Q: An arginine on a surface loop, with a tryptophan and tyrosines on nearby strands, marks this site on HisH, a subunit of bacterial imidazole glycerol phosphate synthase. The binder is an 89-residue helical miniprotein.

Target: MSMVTIVDYGVGNLFNIQKAFKSIGAGSTISNDPEEIAGSSKLVLPGVGSFEAGMTALKESGTDEVVKDFAASGRPLMGICLGMQLMLSTSEENGKWAGLDLIEGKVVRFTESKDTQENYKIPQIGWNSISKPTGMEIDWNNTVLKSLDPTDTSYLYFIHSYYVAPADEQSVIAETTYGQDTFCSVVMKDNLVGCQFHPERSGKVGLQILEAFIGA

Starting binder: NSKEYHLRFFQIGPKFSEEELEEADEVLDAVLEQELEVVKQLAKLKKKRKEGTATKEDEEKAKELEAKLAELRKKFVKLIKKYIAKLKQ

Folding the sequences together gives this model.
């Protein structure tokens, strides 16, 4: 049974993530202890809320350096929602803020709707699909998306106002369209993976992604 | 507004017991699963509309599904409000 550590830096409802791992037969530990995190075999960086609050919470708990060291070690690390965003170099959310700088790129806001086109709201809230990036040949079989059928539509649950724009487009392994934006819904770089959606709230498809992560 | 309630639900975990969180999650996840089924059906009908193969029956079904989706979204917000109100007691 694989064991996963979920970083507790004071934000988010971590019970849902732990419940999701339990449902697929994996053990998990919620931890704010740097030594326990550093010794983990696999790490989940969760979170909801603002980028600045997330980075402040990581720094005040002393887990920002431990997460960076974990990432550098080559062990599997998954960022979920805010946790995905915190892995980027910078964010434009309410200013300009440095992230963990594990994946070069920036976090940007959805384009506002205009009065001459379809209305949509920010944040995006609800089910939306993911697909392979347009114009790229991506093989999902060697990724956390390996159990998904790329010829069928996979729906995941989204709630966010900002999205990641990785500098290296080869790091984008899935994209999603909302309003006027087509954005990175799954990023992958070496041992790092990030999901903008909430796999712990996305039913069977979300659980298949978490299962692939623990098997890595 | 509904976005604020969604964010509050994701932030309320430390204030509930594990049993209370499990019950709330089960009820809310059931509504989300019903929403997903409607979203899938609407996507198929919208594809027919784009391809020019949608029938009158398809368009009537789409109207029903859009109404059902709106109803489910209102139900989701009502349930979140209920659990937030329970917290304040």
């Amino acid at each position: 049974m694989s064991m996963v550590t979920i970083v507790d830096y004071g934000v988010g409802n971590l019970f849902n993530i732990q419940k999701a791992f339990k449902s697929i037969g994996a053990g998990s530990t919620i931890s704010n202890d740097p030594e326990e995190i550093a010794g983990s075999s696999k790490l989940v960086l969760p979170g909801v809320g603002s980028f600045e609050a997330g980075m402040t919470a990581l720094k005040e708990s002393g887990t920002d350096e431990v997460v960076k060291d974990f990432a550098a070690s080559g062990r599997p690390l998954m960022g979920i929602c805010l946790g995905m965003q915190l892995m980027l170099s910078t964010s434009e959310e309410n200013g300009k803020w440095a992230g963990l700088d594990l994946i070069e790129g920036k976090v940007v806001r959805f384009t506002e709707s205009k009065d001459t086109q379809e209305n949509y709201k920010i944040p995006q809230i609800g089910w939306n699909s993911i697909s392979k990036p347009t114009g790229m040949e991506i093989d999902w079989n060697n990724t956390v998306l390996k159990s998904l059928d790329p010829t069928d539509t996979s729906y995941l649950y989204f709630i966010h106002s900002y999205y990641v724009a990785p500098a290296d487009e080869q790091s984008v392994i899935a994209e999603t369209t909302y309003g006027q934006d087509t954005f990175c819904s799954v990023v992958m770089k070496d041992n790092l993976v990030g999901c903008q959606f909430h796999p712990e709230r996305s039913g069977k498809v979300g659980l298949q992604i978490l299962e692939a992560f623990i098997g890595a | 507004n509904s976005k604020e309630y969604h964010l509050r639900f994701f932030q309320i975990g430390p204030k509930f017991s594990e049993e209370e969180l499990e019950e709330a999650d089960e009820v809310l996840d059931a509504v989300l699963e019903q929403e997903l089924e409607v979203v899938k059906q609407l996507a198929k009908l919208k594809k027919k509309r784009k391809e020019g193969t949608a029938t009158k029956e398809d368009e009537e079904k789409a109207k029903e599904l859009e109404a059902k989706l709106a109803e489910l979204r209102k139900k989701f917000v009502k349930l979140i409000k209920k659990y937030i109100a329970k917290l304040k007691q």

How does the binder sit?

A: Its second helix runs past the target's Phe15, Arg201, Trp127, Tyr157 and Tyr155, while its first touches the target's Ile125 and Ile159. All structures and outcomes here are computed predictions, not measurements. Each trial makes swaps in the working design, the best binder so far.

Q: Say what E22N/E26L does to the interaction with the target.

A: Nothing notable; the predicted interaction holds. On the second helix, Asn22 trades the glutamate's packing against the target's Phe15 for a hydrogen bond to its Lys19. Leu26 gives up a faint contact with that lysine. The changes may offset each other, and neither is kept.

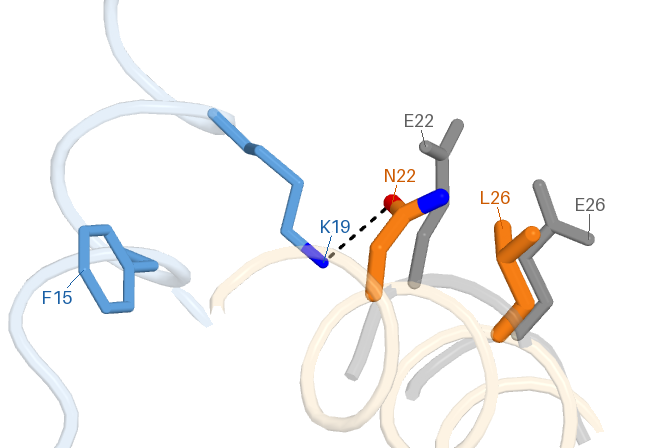
E22N/E26L near the target's Phe15 and Lys19, with old side chains gray, new ones orange and target residues blue. Throughout, dashed lines are the polar contacts of just the one model drawn; the text follows the consensus of the predictions, so the two can differ.

Q: Suppose L21M/L32F/K40Y goes in. What happens to binding?

A: Predicted binding falls sharply. Met21 loses the leucine's contact with the target's Phe15. Phe32 reaches the target's Arg201 but loses a backbone hydrogen bond to its Trp127. Tyr40 adds a bond to the backbone of the target's Tyr155, while the binder's Leu36 slips off that ring. Bulkier side chains may unseat the helix, though no single swap can be blamed.

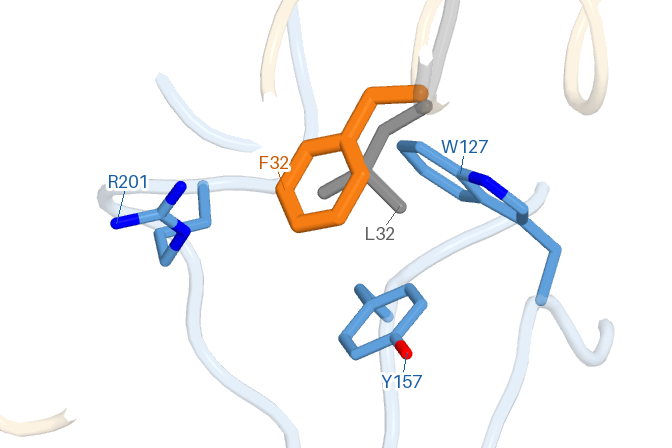
L32F beside the target's Trp127, Tyr157 and Arg201.

Q: Is E18R/L21F/K40M likely to harm binding?

A: No, it is likely neutral. Arg18 leaves the target's Phe15 to hydrogen-bond with its Gln18. Phe21 spreads over the target's Asn13, Phe15 and Asn16, and Met40 packs against its Tyr155 as the lysine does. The extra contacts bring no clear gain, so the starting binder stays.

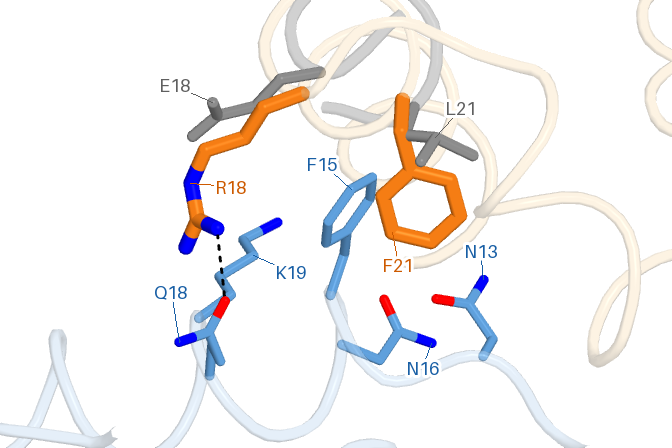
L21F and E18R with the target's Asn13, Phe15, Asn16, Gln18 and Lys19.

Q: Is binding enhanced by E4T/L32Q/E66R?

A: Yes, it is predicted to be enhanced. Gln32, midway along the second helix, keeps the leucine's contacts with the target's Trp127 and Tyr157. It also hydrogen-bonds to the target's Arg201, including its backbone, using an amide that leucine lacks.

The binder shifts, bringing its Leu28 against that arginine and its Glu35 into a hydrogen bond with the target's Tyr157, while the first helix loses some contacts. Positions 4 and 66 have no steady target contact before or after, so Gln32 is the likeliest cause, though it is not tested alone. All three swaps carry forward.

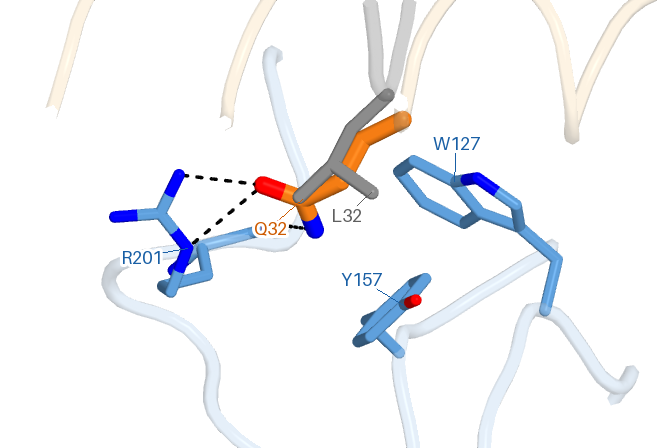
L32Q among the target's Trp127, Tyr157 and Arg201.

Q: Rank D29E/E35I/Q89N against the working design: which binds more strongly?

A: The working design, by a wide predicted margin. The variant has no reliable placement on the target. Glu29 lengthens a side chain that forms a salt bridge with the target's Arg201, and Ile35 cannot supply the hydrogen bond to its Tyr157. Either could matter more than Asn89, at the binder's free end.

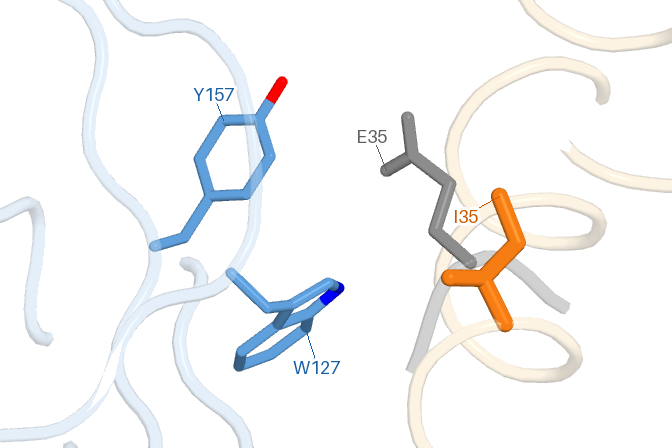
E35I near the target's Trp127 and Tyr157.

Q: What does E51A/I80Y do to the interaction?

A: It tightens the modelled interaction. On the third helix, Ile80 makes no steady contact, whereas the longer Tyr80 rests against the target's Ile159. The binder resettles, its Val77 meeting the target's Ile125 and its Arg73 leaving the target's Lys121 and Pro123. Position 51 stays off the interface, so the gain plausibly comes from the ring covering a hydrophobic patch. Both swaps join the working design.

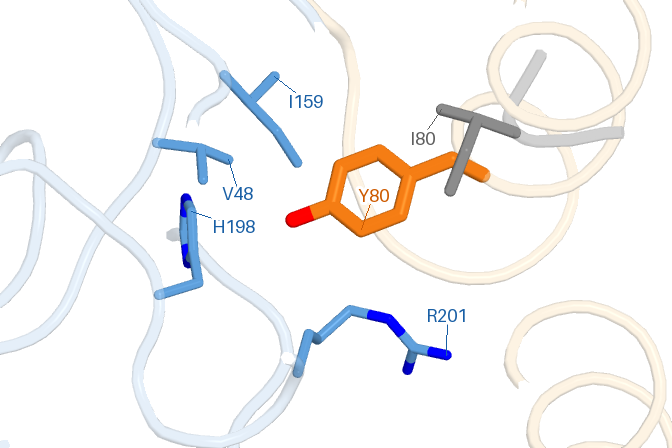
I80Y with the target's Val48, Ile159, His198 and Arg201.

Q: What happens to binding with Q32W/L36F?

A: It drops steeply in the prediction, and no dependable bound arrangement emerges. Trp32 removes the glutamine amide facing the target's Arg201, while Phe36 enlarges a leucine lying against the target's Trp127 and Tyr155. As in the trial with Phe32, there may be too little room for rings here.

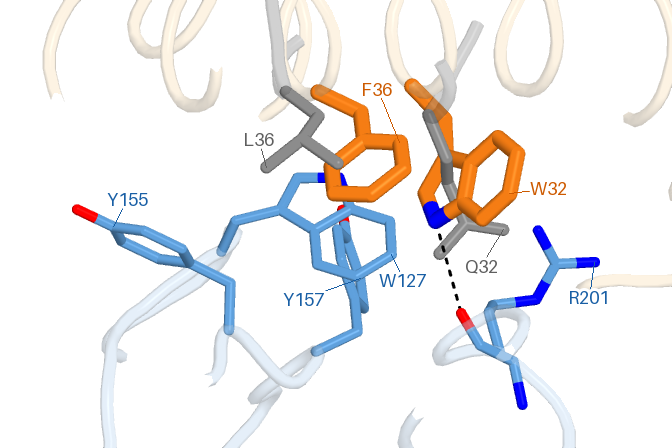
Q32W/L36F by the target's Trp127, Tyr155, Tyr157 and Arg201.

Q: Is K3N/I12Y/L87P likely to be harmful?

A: No, probably neutral. The binder shifts, and position 12 on its first helix trades the target's Phe15 for its Ile30, perhaps an even exchange of hydrophobic contacts. Positions 3 and 87 stay clear of the target. The working design stands.

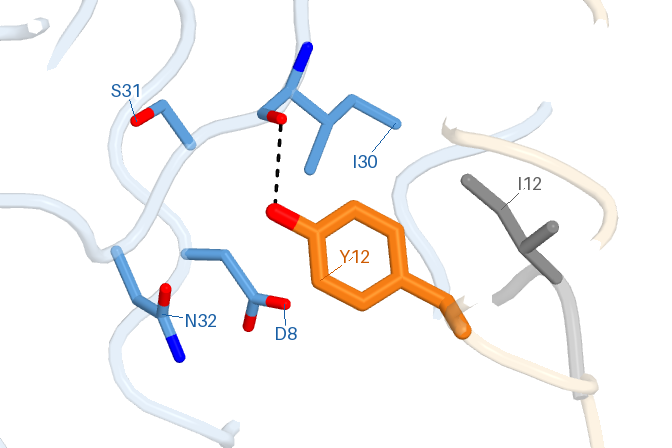
I12Y near the target's Asp8, Ile30, Ser31 and Asn32, with the old binder laid onto the new pose.

Q: Does I12Y/Y80E enhance binding?

A: No, predicted binding is greatly diminished. Glu80 loses the ring's contact with the target's Ile159, and Tyr12 finds no steady partner. As the binder moves, its Leu28 and Gln32 stop packing against the target's Arg201, and its Glu35 loses the hydrogen bond to the target's Tyr157. Since Tyr12 is tolerated in the previous trial, suspicion falls on Glu80, a charge poorly suited to a hydrophobic patch.

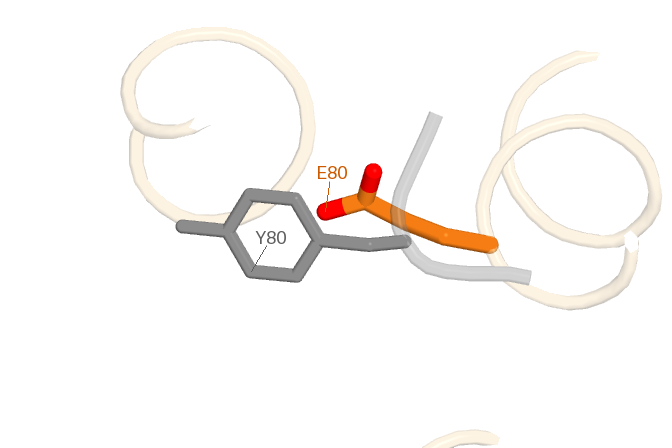
Y80E, with the old binder laid onto the new pose and no target residue close enough to draw.

Q: Which binds more strongly, K3N/D25N/K78E or the working design?

A: Neither; they look equivalent in the prediction. The binder's Asp25 forms salt bridges with the target's Lys19 and Arg201 and a hydrogen bond with its Asn16. Asn25 gives up the bridges but hydrogen-bonds to the asparagine and arginine, so the charge appears dispensable. The other swaps lie off the interface, and nothing is kept.

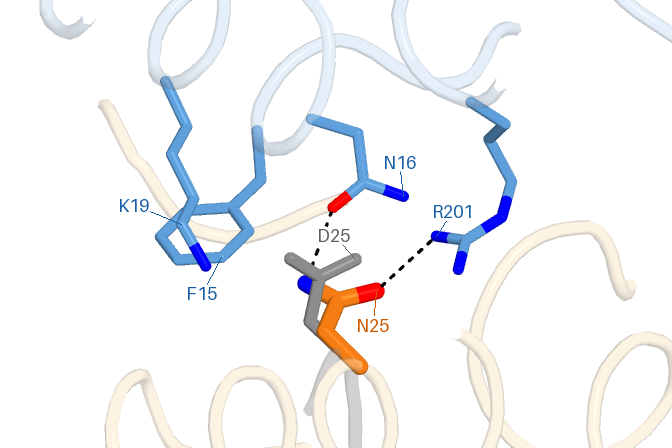
D25N facing the target's Phe15, Asn16, Lys19 and Arg201.

Q: Say what L36D/Y80F does to the interaction.

A: It loosens the predicted interaction severely, leaving the binder's placement uncertain. Asp36 puts a short, charged side chain where leucine covers the target's Trp127 and Tyr155. Phe80 only removes a hydroxyl from the ring that meets the target's Ile159. Chemistry points to Asp36, but the trial cannot separate them.

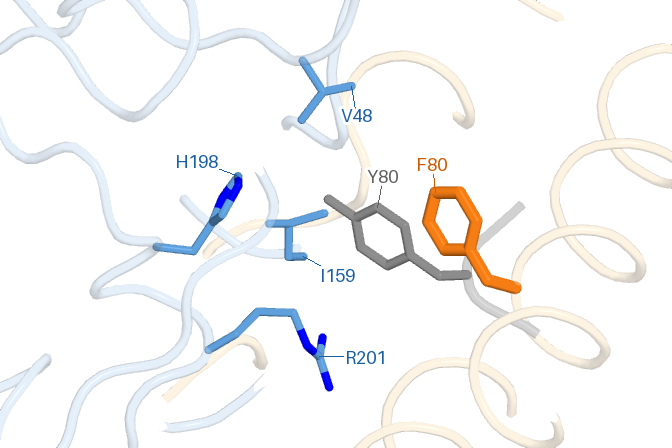
Y80F near the target's Val48, Ile159, His198 and Arg201, with the variant laid onto the earlier design's pose.

Q: If L7V/K88Y is introduced, what happens to binding?

A: Predicted binding stays put, despite a shift in position. Neither leucine nor valine at 7 engages the target. Tyr88, in the binder's tail, only grazes the target's Gly49, Ser50 and Pro123, probably too lightly to matter. Neither swap is kept.

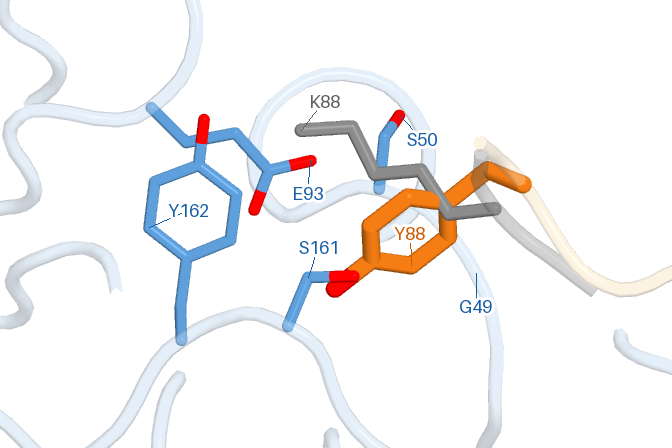
K88Y near the target's Gly49, Ser50, Glu93, Ser161 and Tyr162.

Q: Would T4Y/I12E/L87W be likely to hurt binding?

A: No, it is expected to be neutral, and the working design stays. The binder shifts, and Glu12 loses the isoleucine's packing against the target's Phe15, suggesting that this contact is optional. Tyr4 and Trp87 add large rings, but neither settles against the target.

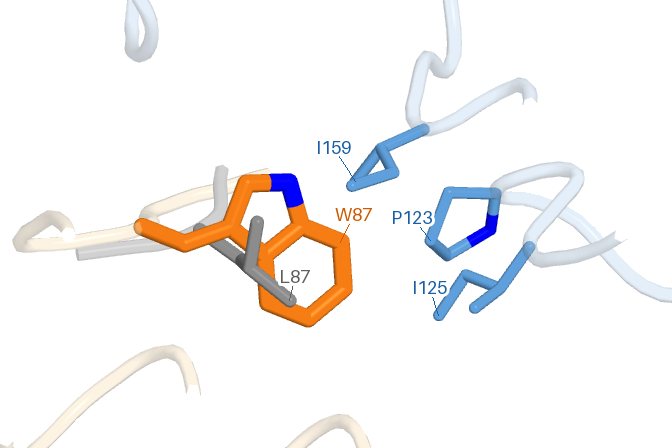
L87W with the target's Pro123, Ile125 and Ile159.

Q: Is binding enhanced by Q11N/D25I/R49M?

A: No, it is predicted to be essentially unaltered, so these swaps are dropped. In a shifted pose, the shorter Asn11 loses contact with the target's Val11 and Gly12, and Met49 gives up a light touch on its Glu118. Ile25 replaces polar bonds with packing against the target's Phe15, Asn16 and Lys19, which may compensate. Again, position 25 seems not to need its charge.

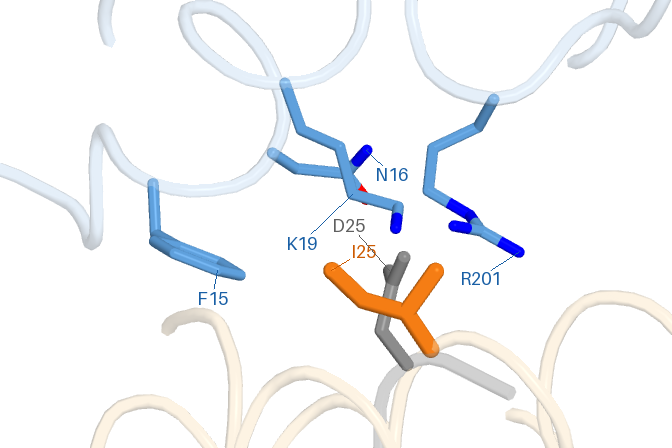
D25I beside the target's Phe15, Asn16, Lys19 and Arg201.

Q: How does K3N/L87P rank against the working design?

A: They look equivalent in the model. Both positions lie near the binder's ends, without steady target contact before or after. The binder shifts and its Arg73 leaves the target's Ile125, at no evident cost. Neither swap carries forward.

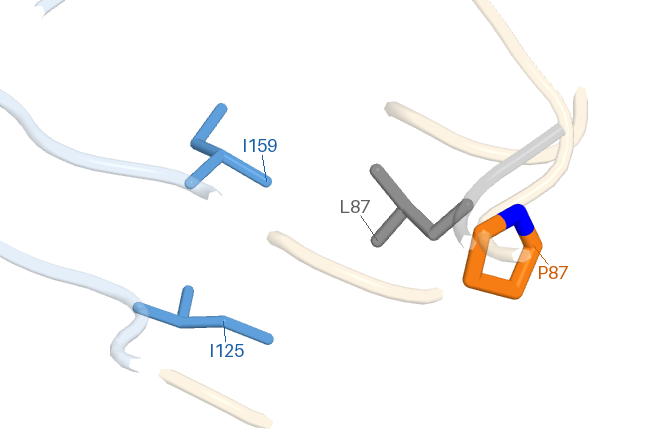
L87P with the target's Ile125 and Ile159.

Q: What does K3N/A70E do to the interaction?

A: Little; the computed interaction holds as the binder shifts. Asn3 stays off the target. Glu70, on the third helix, comes near the target's oppositely charged Lys121 but only brushes it, forming no steady salt bridge. The working design is unchanged.

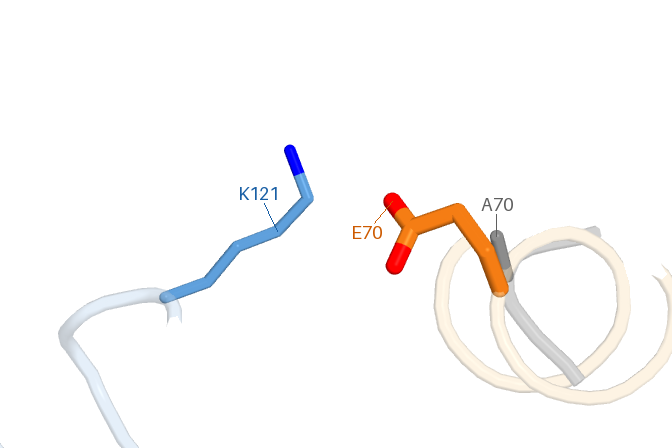
A70E near the target's Lys121.

Q: Which design comes out best overall?

A: The one carrying E4T/L32Q/E51A/E66R/I80Y. It has a confidently modelled interface and is predicted to bind far better than the starting binder.

Final binder: NSKTYHLRFFQIGPKFSEEELEEADEVLDAVQEQELEVVKQLAKLKKKRKAGTATKEDEEKAKELRAKLAELRKKFVKLYKKYIAKLKQ

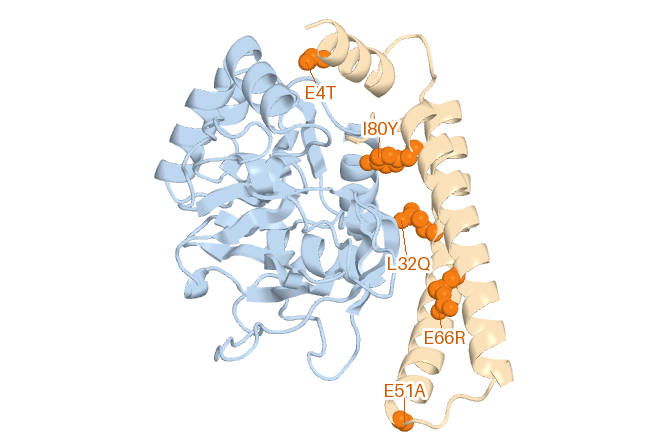
The whole final complex, with the target pale blue, the binder pale orange and side chains that differ from the start as orange spheres.

Q: What does this target want from a binder?

A: The predictions favor a second helix with polar groups toward the target's Arg201 and Tyr157. That means glutamine at binder position 32, flanked by Asp29 for a salt bridge and Glu35 for a hydrogen bond. Modest hydrophobic side chains, the binder's Leu36 and Val39, cover the target's Trp127 and Tyr155. On the third helix, they favor Tyr80, alongside Phe76 and Val77, over the target's hydrophobic Ile125 and Ile159.

They argue against large rings at binder position 32, a ring or acid at 36, an acid at 80, and altering 29 and 35 together, though each warning rests on combined swaps. Binder positions 12 and 25 tolerate varied chemistry, and swaps near the chain ends offer no clear predicted gain.